# Designing a minibinder against a RelE/StbE addiction module toxin

The target is a RelE/StbE addiction module toxin from Pseudomonadota.

Target sequence: MRLRWTRPALRDLSDIHAYIAERDTAAALRVIRLLRAQADGLAVHSHMGREGLVEGARELVVPGLPFLIAYRVTEEFVDILALRHGARLWPGRLPAT

Starting binder: DEEELETLLILFPIYIAENFPDLIPFDEDESDEEIIEIFKEKFKKHPKEIKKVLKKYFKKFGLSEELYNKFIKYIEKLIKQ

Every structure and outcome here is computed, and none has been confirmed by experiment.

1. The thing to know about E3Q+L11S is that it is predicted to weaken the interaction greatly. In the starting binder's first helix, Glu3 pairs with the target's Arg33, while Leu11 rests against the target's Leu13, Ser14, His17 and Ile32. The variant cannot be placed reliably, so its contacts are unknown, but giving up a charge and a hydrophobic anchor together is a plausible cause.

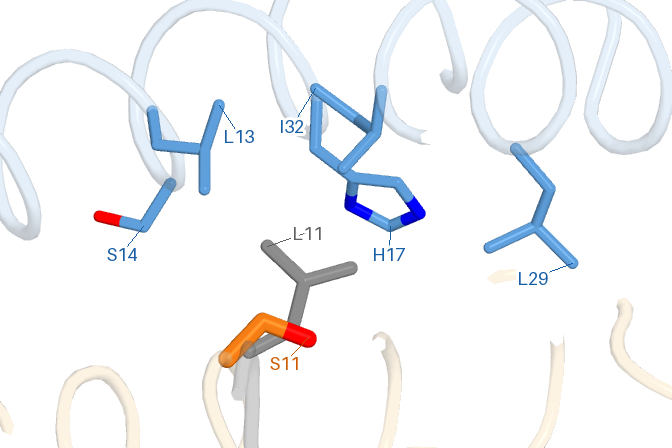
L11S, with the variant laid onto the earlier pose near target Leu13, Ser14, His17, Leu29 and Ile32, showing the old side chain in gray, the new in orange and the target's residues in blue. Dashes in these pictures mark polar contacts in a single prediction; the description keeps to bonds found in a majority of the models.

2. For F26Y+E30H, the predicted verdict is a loss. Both edits fall in the loop after the binder's first helix, where Phe26 lies against the target's Arg7 and Glu30 grazes its Thr6 and Arg7. Again the model finds no convincing arrangement. Removing an acid near an arginine may hurt, as may the added hydroxyl, but there are no new contacts to judge by.

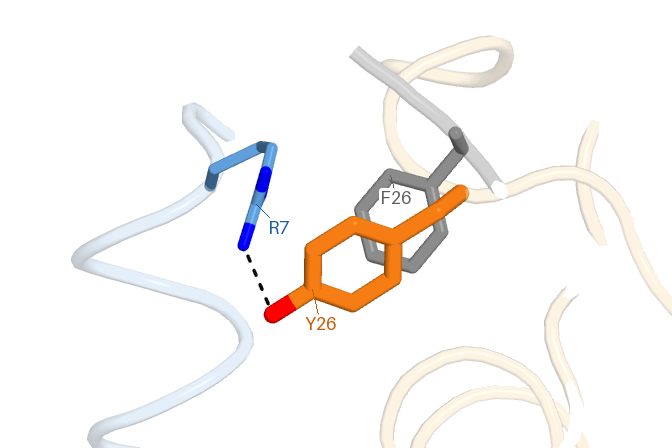
F26Y beside the target's Arg7.

3. What F26L+S31T does to predicted binding, relative to the starting design, is improve it greatly. In the binder's loop, Leu26 keeps the contact with the target's Arg7, and Thr31 settles against the target's Arg4, which serine only brushed. Binder Glu30 also gains a main-chain hydrogen bond with Arg7. I read this as a better-seated loop, though neither edit can claim the credit alone. Both carry forward.

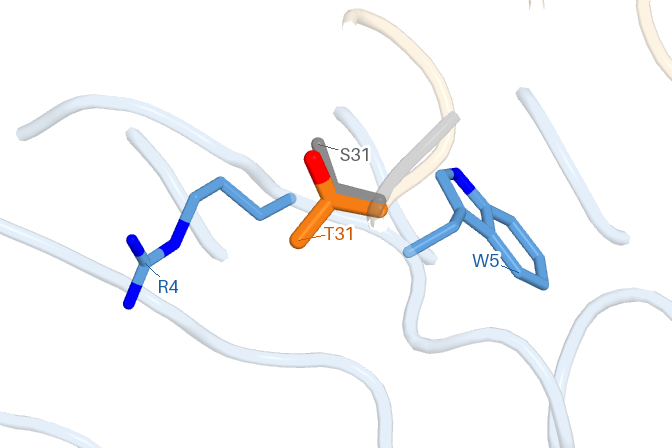
S31T beside the target's Arg4 and Trp5.

4. E4A+F61P is predicted to weaken the interaction severely against the best design so far. Binder Glu4, in the first helix, has only glancing contacts, as does its replacement. Phe61, in the third helix, covers the target's His17, Ala18 and Ala21, whereas proline just skims target Ala21 and Glu22. Binder Thr7 also loses hold of target Arg33 and Arg36. Proline probably both uncovers the patch and strains the helix.

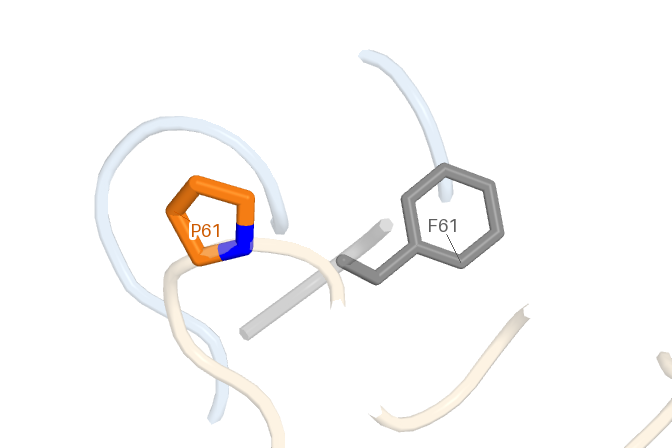
F61P, with the old binder laid onto the new pose and no target residue near enough to draw.

5. L11K+E28V comes out as a large predicted loss. Binder Lys11 hydrogen-bonds to the target's His17 but abandons its Leu13 and Ile32. In the loop, Val28 gives up the salt bridges that Glu28 made with target Arg7 and Arg11. The binder shifts, and its Glu6 replaces Asp1 and Glu3 as the partner of target Arg33. Both edits make the binder more positive, which likely suits this arginine-rich surface poorly.

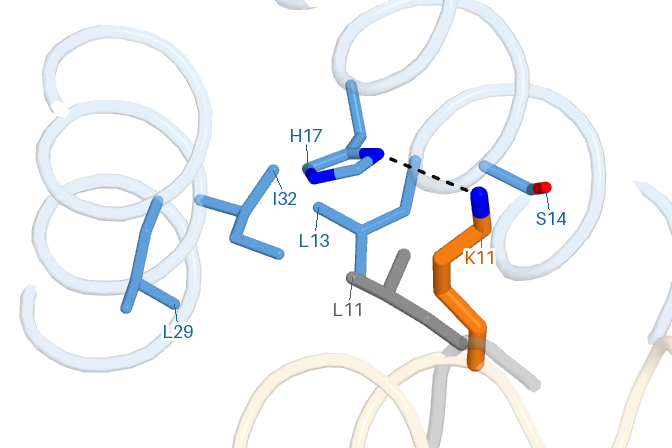
L11K among the target's Leu13, Ser14, His17, Leu29 and Ile32.

6. What I14T+E30Y does to modelled binding is essentially nothing. In the binder's first helix, Thr14 still meets the target's Leu10, though it no longer reaches Ser14. In the loop, Tyr30 bonds through its backbone to target Trp5 instead of Arg7, an interaction that needs no particular side chain. Contacts gained along the loop may offset those lost by binder Thr7 and Leu11. Neither edit is kept.

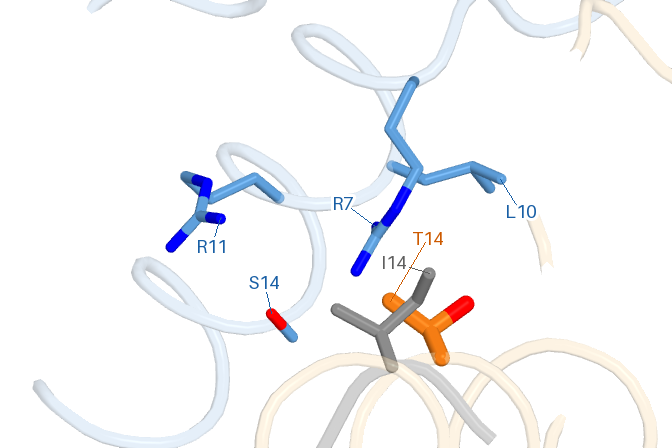
I14T near the target's Arg7, Leu10, Arg11 and Ser14.

7. D27P+F61M weakens the predicted interaction. Pro27 preserves the binder loop's backbone hydrogen bond to the target's Arg7, but removes a negative charge beside it. Met61 still covers target His17 and Ala18 and gains a backbone bond to Thr25, yet lets go of Ala21. Binder Tyr15 also loses target Ser14. A flexible chain may fill this patch less well than a flat ring.

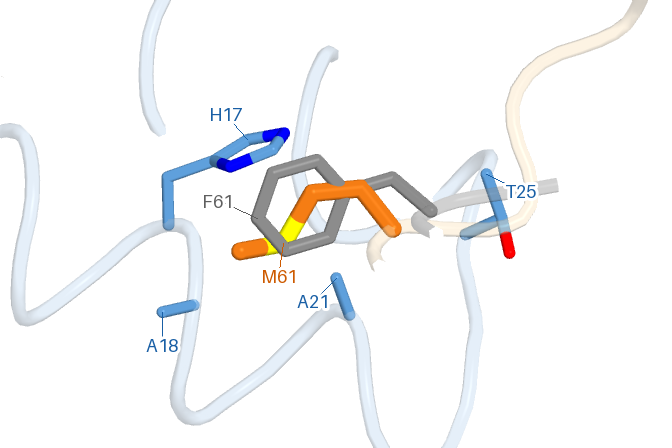
F61M against the target's His17, Ala18, Ala21 and Thr25.

8. For D29I+D32E, the computed verdict is a gain. Asp29, in the binder's loop, had no lasting partner, whereas Ile29 lies across the target's strand residues Arg4, Thr6 and Asp79. In the binder's second helix, Asp32 had contacted target Trp5 and Leu10; the longer Glu32 instead forms a salt bridge with target Arg36, despite approaching Asp40. Binder Glu28 and Glu30 gain main-chain bonds to target Arg7 and Trp5. The new contacts apparently outweigh the lost ones, and both edits join the best design so far.

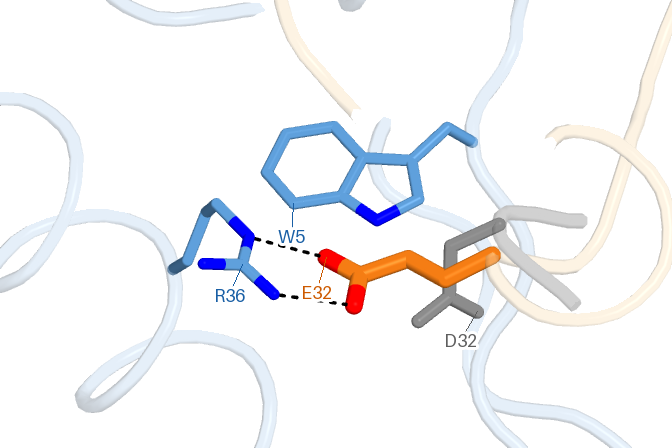
D32E near the target's Trp5 and Arg36, with the old binder laid onto the new pose.

9. Relative to that design, I10T+A17V sharply reduces predicted binding. Both edits lie in the binder's first helix and look harmless locally: Thr10 stays against the target's Arg36 and adds a hydrogen bond, while Val17 meets target Arg7 more fully than alanine did. However, binder Leu8 loses target Leu29, and binder Leu11 and Tyr15 loosen from Ser14. Threonine and valine are both mediocre helix formers, so the helix may sit less well.

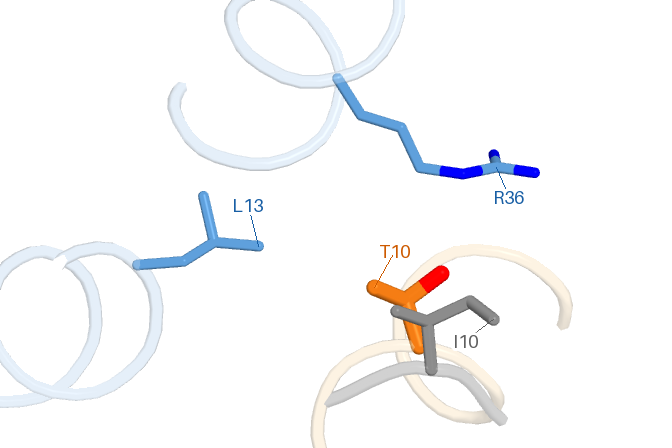
I10T near the target's Leu13 and Arg36.

10. The point about I14T+F61Q is that it is expected to weaken the interaction considerably. Binder Thr14 retains the target's Leu10, but Gln61 holds only His17 of the His17 and Ala18 pair that phenylalanine now covers. Binder Tyr15 also loses contacts with those two target residues. Since I14T was tolerated in variant 6, I suspect the glutamine, although the background and accompanying edit differ.

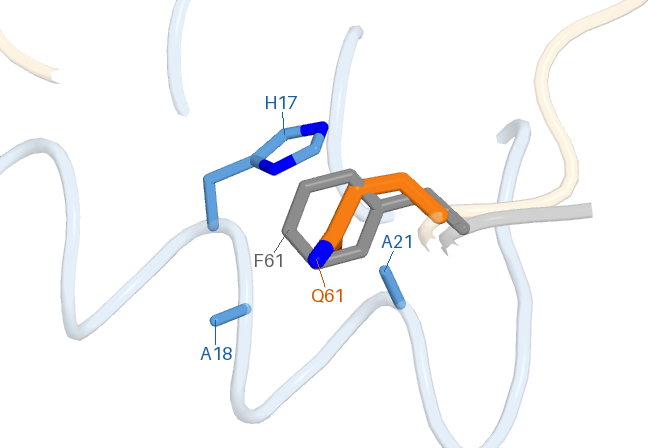
F61Q beside the target's His17, Ala18 and Ala21.

11. E18L+F61K registers as a large predicted loss. Glu18, in the binder's first helix, forms salt bridges with the target's Arg7 and Arg11; leucine merely leans on Arg11. Binder Lys61 keeps target His17 but loses Ala18. Binder Glu28 picks up a bridge to Arg7, apparently too little to make up for removing an acid and adding a base against this positive face.

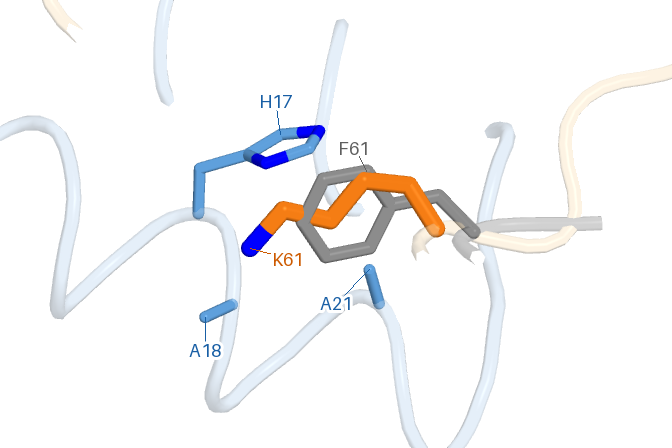
F61K beside the target's His17, Ala18 and Ala21.

12. What E28A+E32S does to computed binding is reduce it greatly. Ala28 drops the binder loop's main-chain bond to the target's Arg7. Binder Ser32 only brushes target Trp5, with no bridge to Arg36. Alanine could make the same backbone bond in principle, so the loop has probably moved. Any relief from repulsion by target Asp40 seems small beside the loss of both acids.

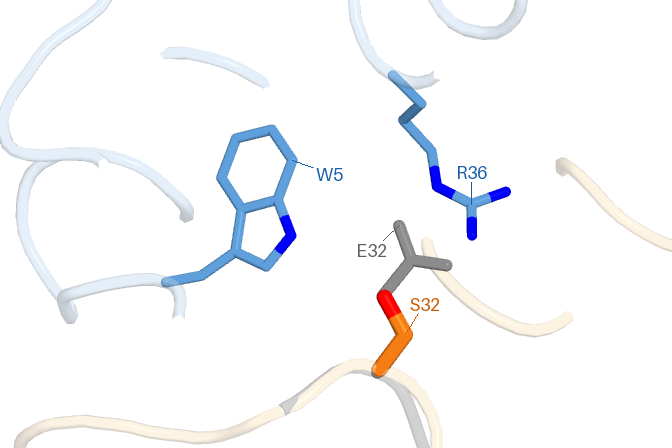
E32S near the target's Trp5 and Arg36.

13. Y15F+D27Q is predicted to leave the interaction about as it was. Tyr15, in the binder's first helix, hydrogen-bonds to the target's His17 and the backbone of Ser14 and Ala18, while Phe15 has no persistent contact. Binder Gln27 grazes target Arg7 just as aspartate did. The contacts do not explain so little change, but it suggests the tyrosine's bonds matter less than they appear to. Neither edit is kept.

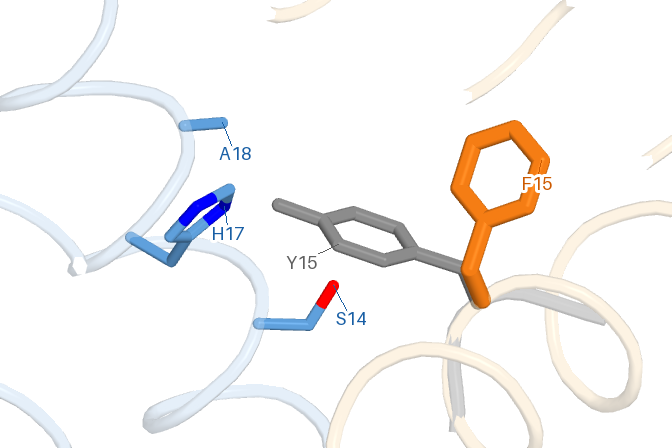
Y15F near the target's Ser14, His17 and Ala18.

14. For E18D+F61N, the modelled verdict is a loss. Binder Asp18 preserves the salt bridges to the target's Arg7 and Arg11, but Asn61 touches His17 without covering Ala18, and binder Ile10 comes away from target Arg36. The setback is milder than in variant 11, which fits the acid at position 18 being useful, though the residue at 61 differs too.

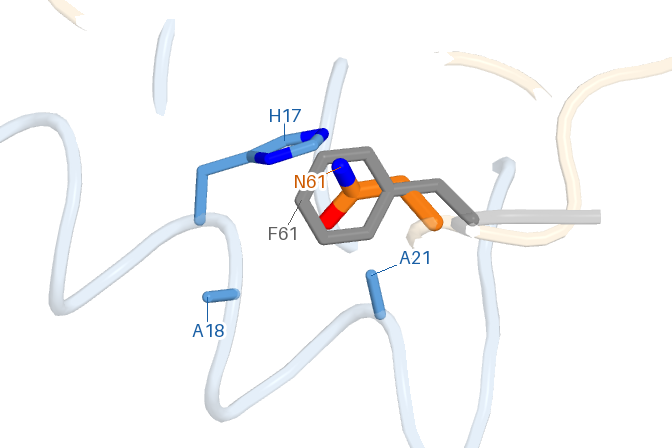
F61N beside the target's His17, Ala18 and Ala21.

15. Against the best design so far, E32D+F61I cuts predicted binding substantially. Restoring aspartate at binder position 32 forfeits the bridge to the target's Arg36 without recovering the original hydrogen bonds to Trp5. Binder Ile61 makes only fleeting contact with target His17, Ala21 and Thr25. Reach may matter at the first position, and shape as well as hydrophobicity at the second.

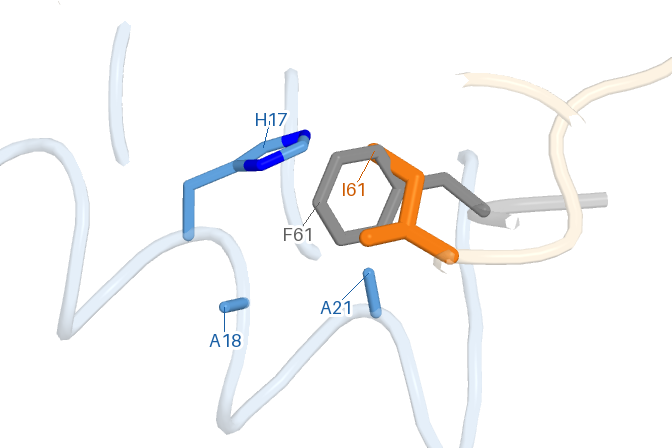
F61I beside the target's His17, Ala18 and Ala21.

16. I10L+I29M weakens the predicted interaction markedly. Binder Leu10 still rests on the target's Arg36, and binder Met29 still spans target Arg4, Thr6 and Asp79. Elsewhere, binder Thr7 gains target Arg33 and binder Leu11 loses Ser14. These modest changes do not account for a loss this large. Isoleucine's compact, branched shape may matter at either site.

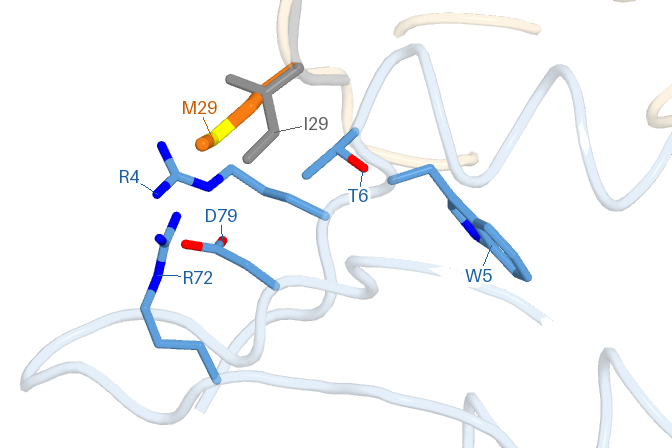
I29M among the target's Arg4, Trp5, Thr6, Arg72 and Asp79.

17. For E32L+I35S, the prediction is a heavy loss. Both edits are in the binder's second helix. Leu32 exchanges the salt bridge with the target's Arg36 for nonpolar contact with Trp5, while Ser35 loses the contact that Ile35 made with target Leu10. The new contact with tryptophan seems a poor trade for a charge pair and a hydrophobic anchor.

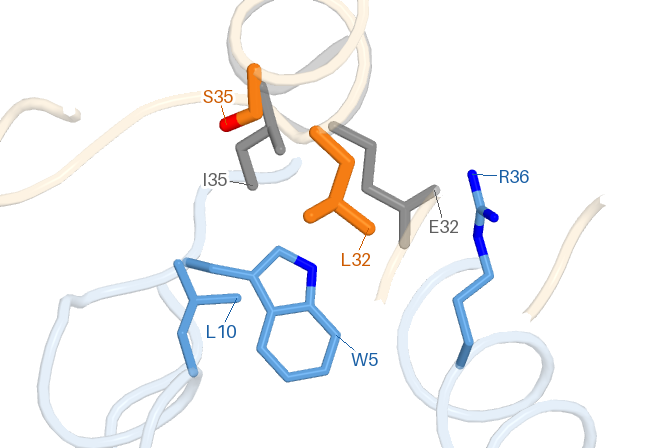
E32L+I35S near the target's Trp5, Leu10 and Arg36.

The best design overall is variant 8, carrying F26L+D29I+S31T+D32E. Its interface is modelled with confidence, and its predicted binding is far better than that of the starting design.

Final binder: DEEELETLLILFPIYIAENFPDLIPLDEIETEEEIIEIFKEKFKKHPKEIKKVLKKYFKKFGLSEELYNKFIKYIEKLIKQ

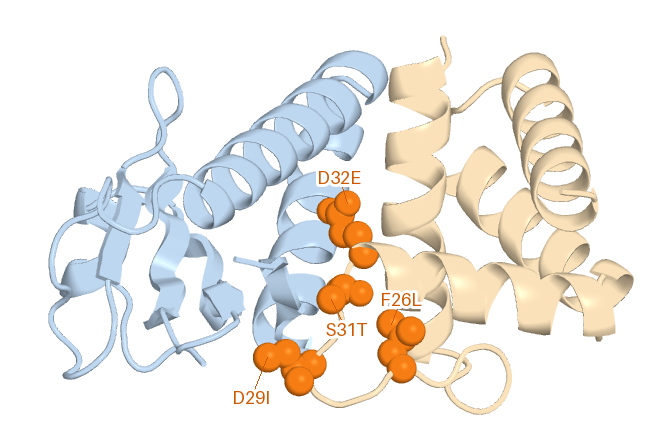
The final complex, with the target in pale blue, the binder in pale orange and the side chains that differ from the start as orange spheres.

Because the edits always came in pairs, preferences at single positions remain inferences. The predictions favor a binder that meets this target's arginines with acids: Glu3 at target Arg33, Glu18 at target Arg7 and Arg11, and Glu32, with its longer reach, at target Arg36. Among these they favor nonpolar contacts, with binder Leu8 on target Leu29, Ile10 on Arg36, Leu11 on Ser14 and His17, and Ile35 on Leu10. Binder position 61 appears to want an aromatic ring over target His17 and Ala18, since every variant replacing the phenylalanine fared worse.

Both predicted gains involve the binder's loop. The favored arrangement has Leu26 against target Arg7, Ile29 across the target's strands, threonine at 31, and the backbone of Glu28 and Glu30 bonded to target Arg7 and Trp5. Binder positions 14, 15, 27 and 30 each tolerated an edit in at least one pairing. The predictions argue against adding lysine to this face, removing the acids that engage its arginines, putting proline at 61, or trading hydrophobic anchors for small polar side chains, and even conservative swaps of the isoleucines at 10 and 29 deserve caution.